User: Which part of the target's surface does this binder cover? The target is a nuclear transport factor 2 family protein from Actinomycetes, possibly one domain of it, and the binder is a 64-residue minibinder.
Target sequence: MLAFRSTEVAAILDTTPTAVDSALRRARSRLAQAGPVETDLAEPDELVQRRLLDDYVTAFTSADHAALVALLRADVEMEMPPTPTWFTGRDAVLGFLTARILNPGQWRMTPVRANGQPAFVVYKRAAEHRYEAYGIHVLTLIGSKVARITAFNDPSLVPAFGFAVAVET
Starting binder sequence: DRRERLRRAALKFLRSALANYRRFRAAEGGDGAKSFPGASPPPEKIFLRIMKNFLKIFLNALNQ

Predicted starting complex, target first:
Amino acid sequence: MLAFRSTEVAAILDTTPTAVDSALRRARSRLAQAGPVETDLAEPDELVQRRLLDDYVTAFTSADHAALVALLRADVEMEMPPTPTWFTGRDAVLGFLTARILNPGQWRMTPVRANGQPAFVVYKRAAEHRYEAYGIHVLTLIGSKVARITAFNDPSLVPAFGFAVAVET
Amino acid sequence: DRRERLRRAALKFLRSALANYRRFRAAEGGDGAKSFPGASPPPEKIFLRIMKNFLKIFLNALNQ
């Protein structure tokens, strides 16, 4: 049986159990049809995407504002559930990141795939040699730029990707 | 067990996100919860997209 009862999810999402079952059935079918995209040989578009993701991690973790300006689309969006905030536009997104998030050495990001989407397991520094799970960040890419940052900031989600809740360095 | 722990974590996350969203929307026209300047609640369609994406990601993680 599924990890969720459809009635529980429907009540949470304010929809019907039938709609939830249909969405879950489509998601499970898509996962079952996932191709062998995990090969040693990267397609040319995959190499460009990987470079973009590496540059993003470097810019984010080193708090490099100019690098982030170059990586974000002008119309980038950012959302961070369960916090109910949403930012639109590069100025607003970078304004928030600069004021509240970016701090050299505070963050570690480990790449993962999240339902076929580029994502990172995110750790926040808790002590000189210790990083603690913070959440999962998912990027939506358009062209060679970041169009959306979706930050699921709940550390209890991190083990779902096989990662520890803390890392010693 | 791992699957049950992940299920409980995901449901807790969804409940928190929905409760926070409803609270923020209810306070939108008044002096509501403090937020960063320039922040706004997502339109309902965007909030639902975010929640559906969360469910898809969680289901994928359960198959790993």

Reply: It covers a largely greasy surface built from several pieces of the target. Met1 to Phe4 lie beside helix residues Val9, Ile12 and Leu13, with Ala23, Leu24, Ala27 and Leu31 on a neighboring helix. Further along come a proline-rich loop (Pro81, Pro82, Pro84), the strand residues Trp86 and Phe87, and a patch around Phe96 and Arg100. Phe152, Leu157, Ala160 and Phe161 complete the surface. Charge is sparser: Glu8, Glu77 and Glu79 are acidic, while Arg148 is basic. The binder lays two helices across this surface, joined by a loop that reaches Trp86 and Phe87. Everything here, structures and outcomes alike, is a model's prediction and not a laboratory result, so whether any of these designs binds is unknown.

User: Start with helix 1 of the binder, near the proline loop. What does N20R do?

Reply: The predicted effect is negative, and plainly so, so Asn20 stays. In the starting design, the Asn20 side chain hydrogen-bonds to the backbone of Pro82 and rests against Pro84. Arg20 still touches both prolines, and binder Pro42 picks up contact with Pro84, but the hydrogen bond is gone. Losing that polar link probably costs more than the added contact returns.

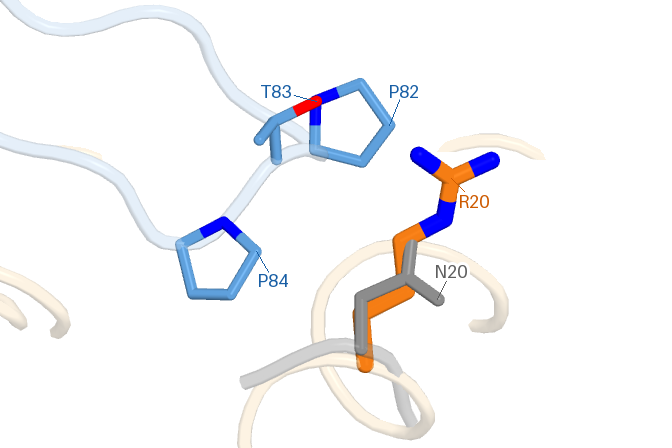
Close-up of N20R, with the old side chain in gray, the new one in orange, and target residues Pro82, Thr83 and Pro84 in blue. Here and below, any dashes link polar atoms that lie close in one sampled model; the text follows the consensus of the predictions, so the two can differ.

User: Now the loop between the helices. What about F36P?

Reply: This variant has a strongly negative predicted effect, and Phe36 is kept. Phe36 fills a pocket formed by the target's Phe87, Gly95, Phe96, Ala99 and Arg100. Pro36 reaches only Phe87 and Phe96. Proline is smaller and not aromatic, so it likely leaves much of that pocket empty.

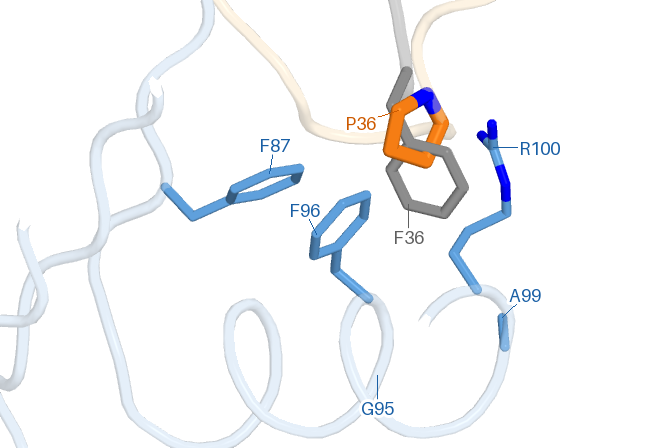
Close-up of F36P beside target residues Phe87, Gly95, Phe96, Ala99 and Arg100.

User: Back on helix 1, how does the pair R7M and F13Y fare?

Reply: Badly: the predicted effect is negative and large, and neither swap is carried forward. In the working design, Arg7 forms a salt bridge with the target's Glu8, hydrogen-bonds to the backbone of Ala3 and lies against Phe4. Phe13 sits among Pro81, Pro82, Phe152, Asp154 and Leu157. The model gives no reliable placement for the variant, so its new contacts can't be read. Methionine can't replace Arg7's charge, and tyrosine brings a hydroxyl into a mostly greasy site; either might contribute, but the pair doesn't show which matters.

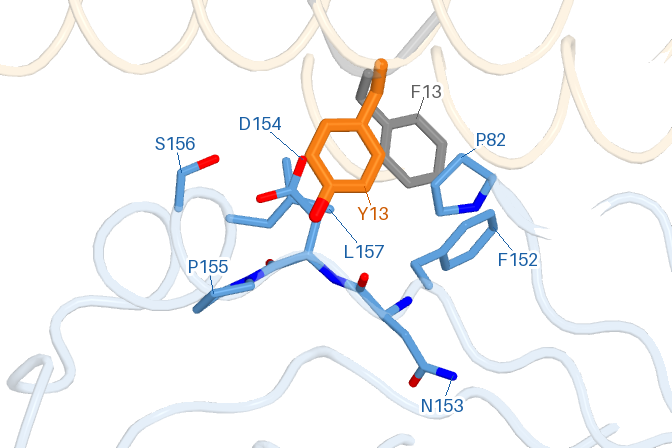
Close-up of F13Y, with the variant laid onto the earlier design's pose, near target residues Pro82, Phe152, Asp154 and Leu157.

User: What happens with L6M on helix 1 together with N60L on helix 2?

Reply: The model puts the effect on the negative side, by a plain margin, so both original residues remain. Met6 keeps Leu6's contact with the target's Ala160. At position 60, asparagine touches Asn115, whereas leucine turns to Leu31. Giving up a polar neighbor for a greasy one may be part of the cost, but the two swaps were made together and can't be separated.

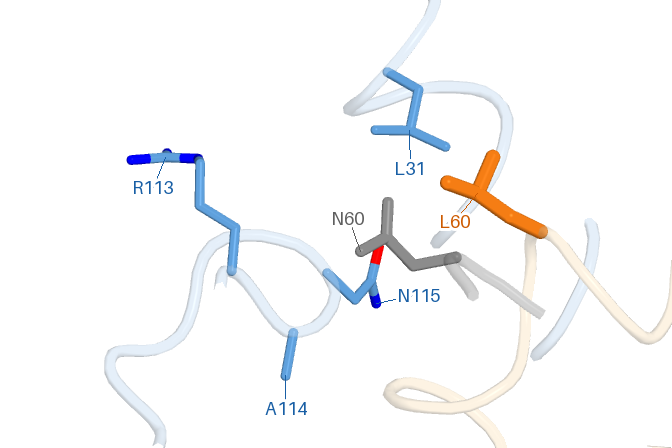
Close-up of N60L, with target residues Leu31, Arg113, Ala114 and Asn115.

User: And L14F on helix 1 with R49L on helix 2?

Reply: The predicted effect is negative again, this time by a wide margin, and the working design is unchanged. Leu14 packs against the target's Ile12. Arg49 forms salt bridges with Glu77 and Glu79, although it also lies near the like-charged Arg148. No trustworthy pose emerges for the variant. Removing a positive charge that faces two acids is a likely problem, but the bulkier Phe14 could also be at fault.

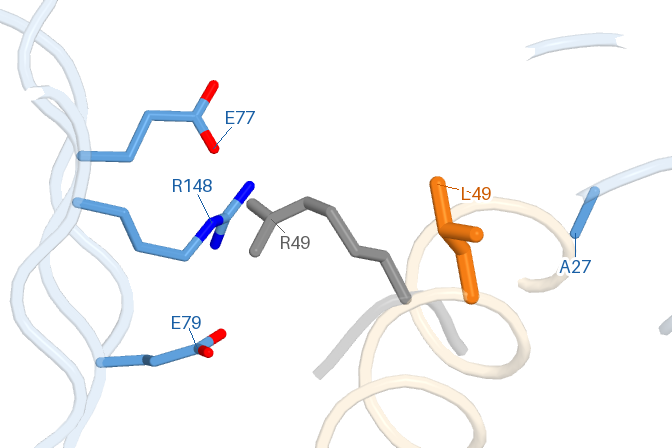
Close-up of R49L, with target residues Ala27, Glu77, Glu79 and Arg148.

User: In the loop again, what does P42K do?

Reply: It has a large negative predicted effect, so Pro42 stays. Pro42 rests on the target's Trp86, and the model can't place the lysine version with any confidence. Proline offers a compact, nonpolar face to the tryptophan. A long, charged lysine is probably a poorer match there.

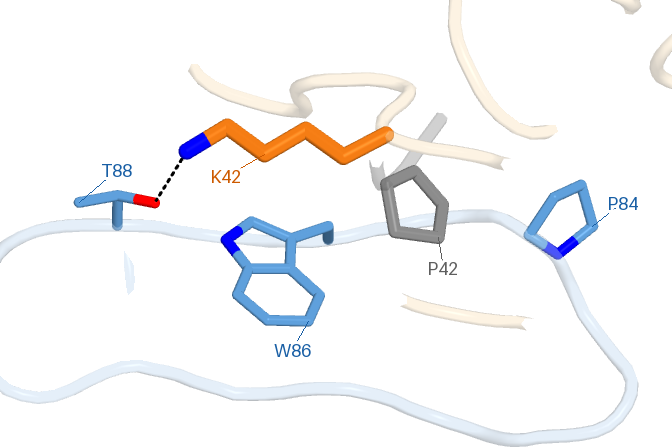
Close-up of P42K near target residues Pro84, Trp86 and Thr88.

User: Toward the end of helix 2, what about A61M?

Reply: Predicted effect: strongly negative, with Ala61 retained. Ala61 sits snugly against the target's Ala160, while Met61 shifts to Phe161. Gln64 gains a hydrogen bond to the backbone of Arg113, yet contacts disappear elsewhere: Leu18 with Ile12, Leu55 with Val9 and Ile57 with Ala114. The larger side chain may be pushing the helices out of their best fit.

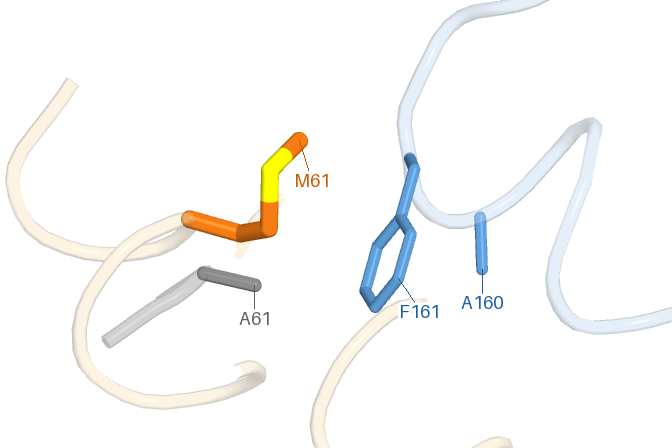
Close-up of A61M beside target residues Ala160 and Phe161.

User: In the middle of helix 2, what is the result of I50T?

Reply: Here the predicted effect is positive, by a plain margin, so Thr50 joins the working design. Ile50 lies against the target's Glu79 and Pro81. Thr50 hydrogen-bonds to Glu79 and also touches Phe152, while Ile46 loses its contact with Trp86. A small polar side chain probably suits the acidic Glu79 better than a purely greasy one.

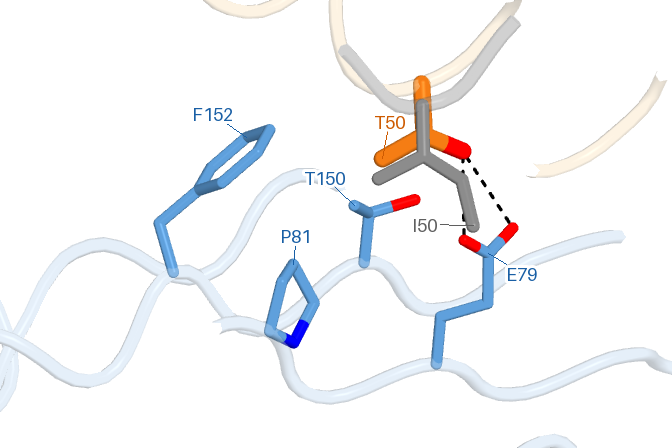
Close-up of I50T, with target residues Glu79, Pro81, Thr150 and Phe152.

User: With Thr50 in place, what do A33G in the loop and M51F on helix 2 do?

Reply: They carry a large negative predicted effect, and neither is kept. Position 33 has no steady contact with the target before or after. Met51 packs on Leu13 and Pro81, but Phe51 keeps only Leu13. The Ser40 side chain gains a hydrogen bond to the backbone of Trp86, and Ile46 touches that tryptophan again. Against this, the salt bridges from Arg7 to Glu8 and from Arg22 to Asp14 are lost, as is Leu55's contact with Val9. The rigid phenylalanine may fit less well than flexible methionine, though A33G could also play a part by loosening the loop.

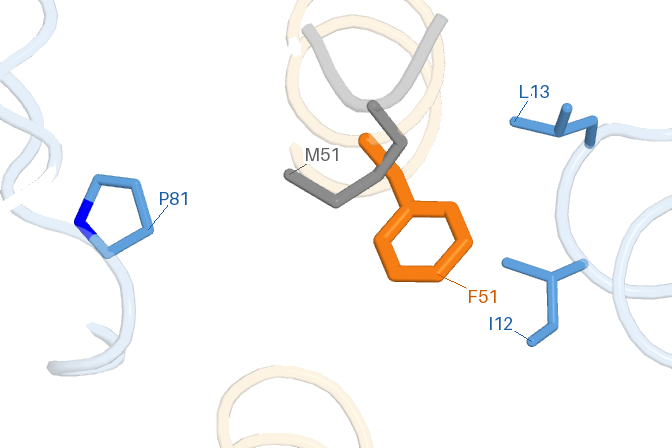
Close-up of M51F, with target residues Ile12, Leu13 and Pro81.

User: On helix 1, how about A17D with F24Y?

Reply: For this pair the predicted effect is heavily negative, and the working design keeps Ala17 and Phe24. Ala17 lies against the target's Pro82, and Phe24 covers Pro84 and Thr85. The variant's position is too uncertain to describe new contacts. Placing a charged aspartate against a proline is a plausible cause, but the added tyrosine hydroxyl can't be ruled out.

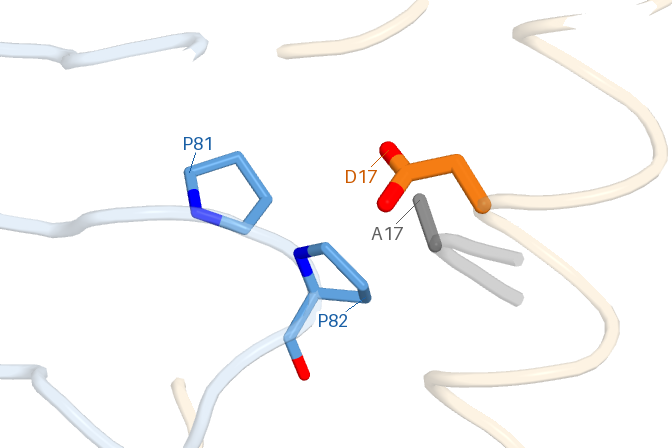
Close-up of A17D near target residues Pro81 and Pro82.

User: What about R23L on helix 1 and N60K on helix 2?

Reply: The predicted effect is neither positive nor negative to any clear degree, so the working design stands. Position 23 has no steady target contact with either residue. Lys60 keeps Asn60's contact with the target's Asn115 and adds one with Leu31. That extra reach brings no evident gain, perhaps because it comes at the rim of the interface, though the pairing could hide opposing effects.

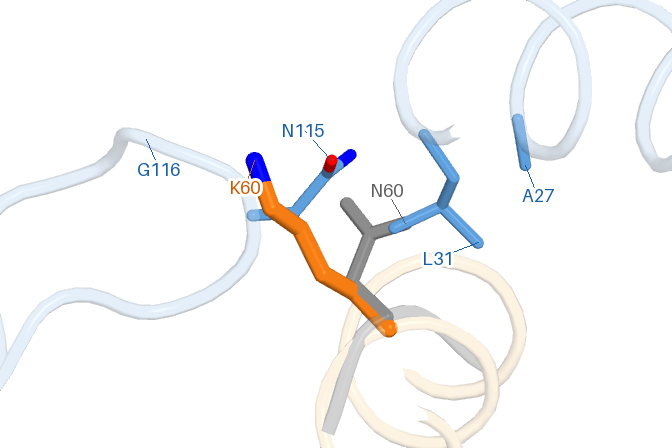
Close-up of N60K, with target residues Ala27, Leu31, Asn115 and Gly116.

User: Position 20 has been tried with arginine. What does an aromatic do there, as N20F?

Reply: A large negative predicted effect follows, and Asn20 stays. Phe20 covers Pro82 and Pro84, but like Arg20 it loses the side-chain hydrogen bond to the backbone of Pro82. Pro42 gains contact with Pro84. Farther away, Leu6 leaves Pro159, Arg22 loses its salt bridge with Asp14, and the backbone of Ser35 no longer hydrogen-bonds to Arg100. The missing polar link at Pro82 is again the likeliest local reason.

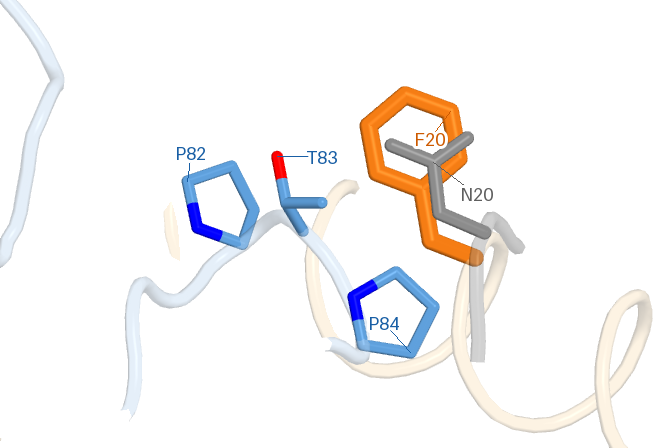
Close-up of N20F in the design carrying Thr50, with target residues Pro82, Thr83 and Pro84.

User: On helix 2, what does F58Y do?

Reply: It is strongly unfavorable: the predicted effect is negative, and Phe58 is kept. In the working design, Phe58 packs on the target's Leu157 and Ala160. Tyr58 lies instead against Ala3 and Phe4. Nearby, Leu6 loses Pro159 and Ala61 loses Ala160. The added hydroxyl is probably unwelcome in such a greasy spot.

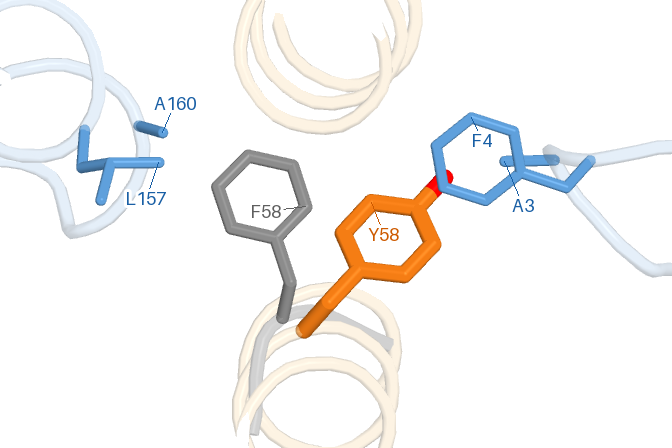
Close-up of F58Y, with target residues Ala3, Phe4, Leu157 and Ala160.

User: Near the start of helix 1, what about R3H?

Reply: No clear change is predicted, in either direction, and Arg3 remains. Arg3 touches the target's Met1, a contact that shorter His3 doesn't steadily make. The hydrogen bond from Ser35's backbone to Arg100 also drops out. The contact with Met1, at the very end of the target chain, probably adds little.

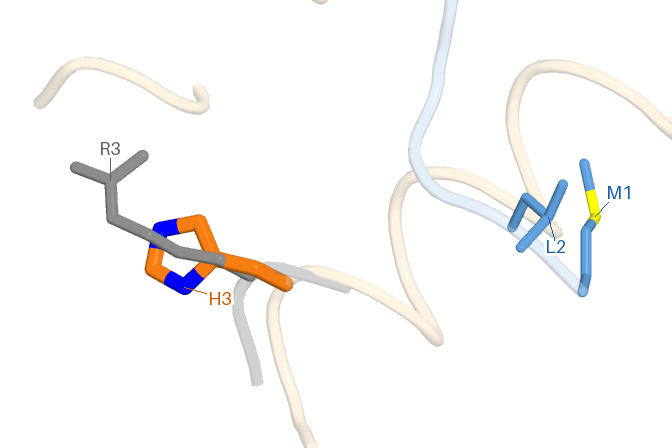
Close-up of R3H near target residues Met1 and Leu2.

User: What do S40R in the loop and L59Q on helix 2 do together?

Reply: Together they have a plainly positive predicted effect, and both are carried forward. Arg40 keeps Ser40's backbone-to-backbone hydrogen bond with the target's Trp86 and adds side-chain contact with that residue. Gln59 keeps Leu59's contacts with Leu2, Phe4 and Leu24, touches Ala3 as well, and hydrogen-bonds to Ala3's backbone. Leu62 also reaches Ala3. Both sites plausibly benefit from keeping the old contacts while adding new ones, but the gain can't be divided between them.

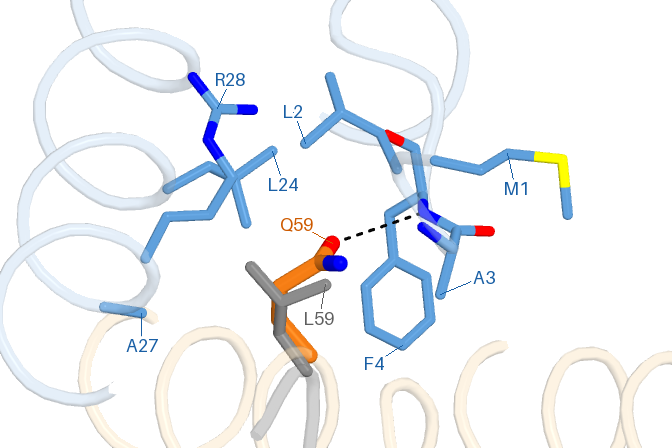
Close-up of L59Q, with target residues Leu2, Ala3, Phe4 and Leu24 among those drawn.

User: With Arg40 and Gln59 now included, what does K34L do in the loop?

Reply: The prediction shows no meaningful effect, positive or negative, so Lys34 stays. Lys34 has no steady target contact, whereas Leu34 packs on Thr85, Phe87 and Phe96. Tyr21 also gains Pro84, while Asn60 loses Leu31. The contacts alone don't explain why this added greasy packing fails to help.

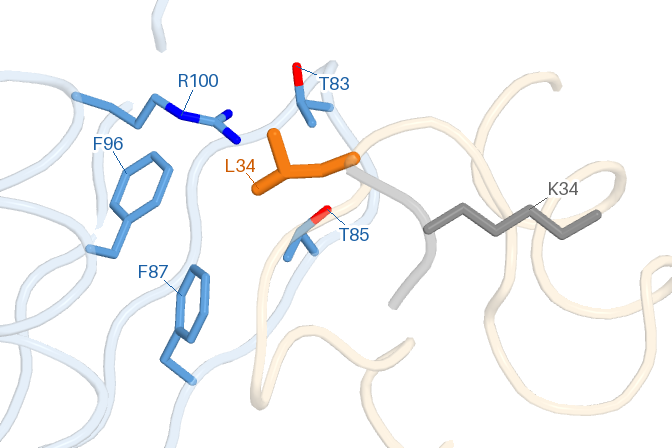
Close-up of K34L, with the old binder laid onto the new pose, near target residues Thr85, Phe87 and Phe96.

User: Does the new background change the result for N20F?

Reply: The predicted effect is still negative, now plain rather than large, and Asn20 is kept once more. Phe20 again covers Pro82 and Pro84 without Asn20's hydrogen bond to the Pro82 backbone. This time no other contact losses appear, which fits the idea that the lost hydrogen bond matters in itself.

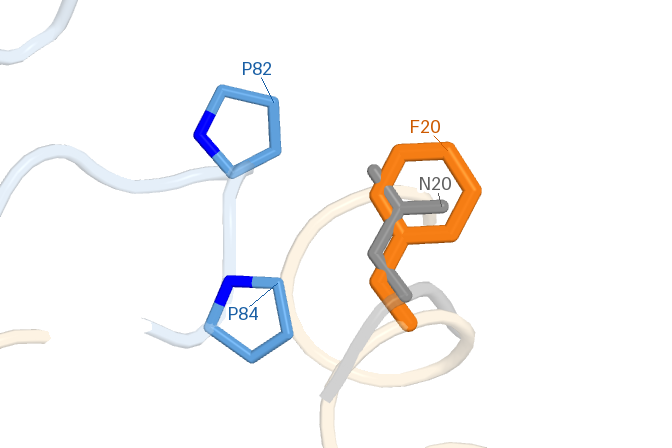
Close-up of N20F in the design carrying Arg40, Thr50 and Gln59, with target residues Pro82 and Pro84.

User: On helix 2, what about K52F?

Reply: Its predicted effect is about nil, and the working design keeps Lys52. The lysine makes no steady target contact, while Phe52 packs on Leu13, Val20 and Ala23. Lys56 is no longer close to the like-charged Arg26, but Gln59 loses its contact with Ala3. That loss may offset some of the new packing.

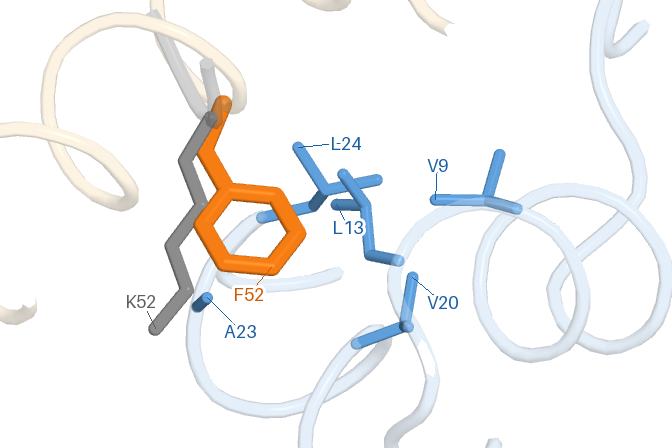
Close-up of K52F, with target residues Leu13, Val20 and Ala23 among those drawn.

User: And K52F combined with K56R?

Reply: Once more there is no clear predicted effect either way, so neither swap is adopted. Phe52 makes the same greasy contacts as before. Lys56 touches Ala23 and Ala27, close to Arg26; Arg56 instead hydrogen-bonds to Ala23's backbone and packs on Leu24. However, Gln59 loses both its hydrogen bond to Ala3's backbone and its packing there, and Asn60 loses Leu31. The local gains may simply be paid for next door.

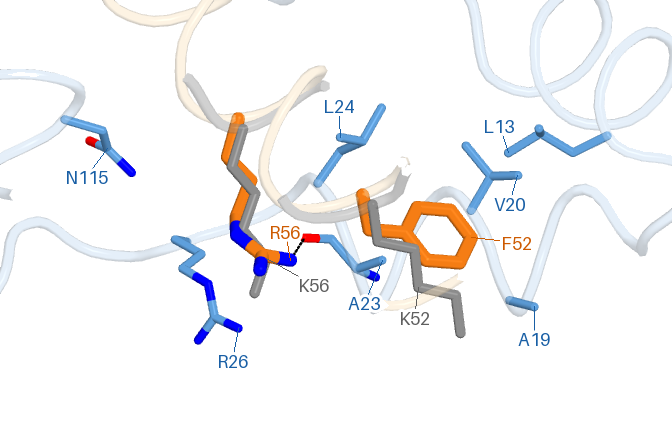
Close-up of K52F and K56R, with target residues Leu13, Ala23, Leu24 and Arg26 among those drawn.

User: Which design is the overall best, and how does it compare with the start?

Reply: It is the working design with S40R, I50T and L59Q, and its predicted improvement over the start is large. The model is confident in its interface, though real binding remains untested.
Final binder sequence: DRRERLRRAALKFLRSALANYRRFRAAEGGDGAKSFPGARPPPEKIFLRTMKNFLKIFQNALNQ

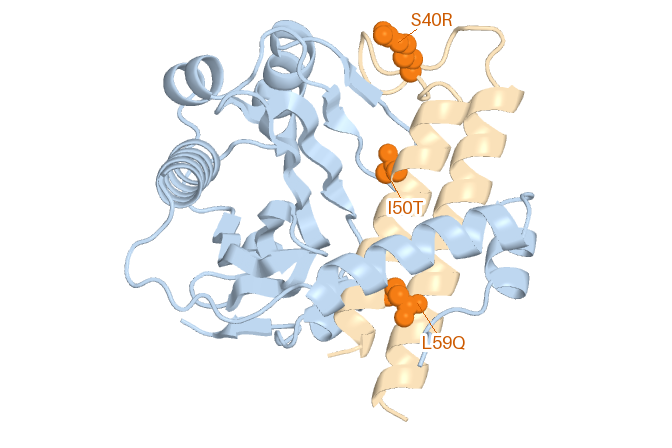
The whole final complex, with the target in pale blue, the binder in pale orange, and the side chains that differ from the start as orange spheres.

User: So what does this target want from a binder?

Reply: The predictions favor greasy side chains cut to fit, with polar groups only where the target offers them a partner. The clearest lessons come from swaps made alone. Position 20 favors asparagine, whose side chain hydrogen-bonds to Pro82's backbone; arginine and phenylalanine both cover the prolines but lose that bond. Position 36 calls for a large aromatic to fill the pocket around Phe87 and Phe96, and position 58 for phenylalanine without a hydroxyl. Position 42 favors proline against Trp86 over lysine, and position 61 needs something small beside Ala160. At position 50, threonine serves better than isoleucine by pairing with Glu79.

Other lessons keep their doubt because edits came together. Arg40 and Gln59 are favored as a pair, by Trp86 and Ala3. Keeping Arg7 near Glu8, Arg49 near Glu77, and the greasy contacts of Phe13, Leu14, Ala17, Phe24 and Met51 looks prudent, but no single swap proves any of them. Positions 3, 34 and 52 appear tolerant, and new packing at 34 or 52 brings no clear gain. What the predictions advise against is giving up a matched hydrogen bond for bulk, crowding a tight spot, or adding contact in one place at the expense of its neighbors.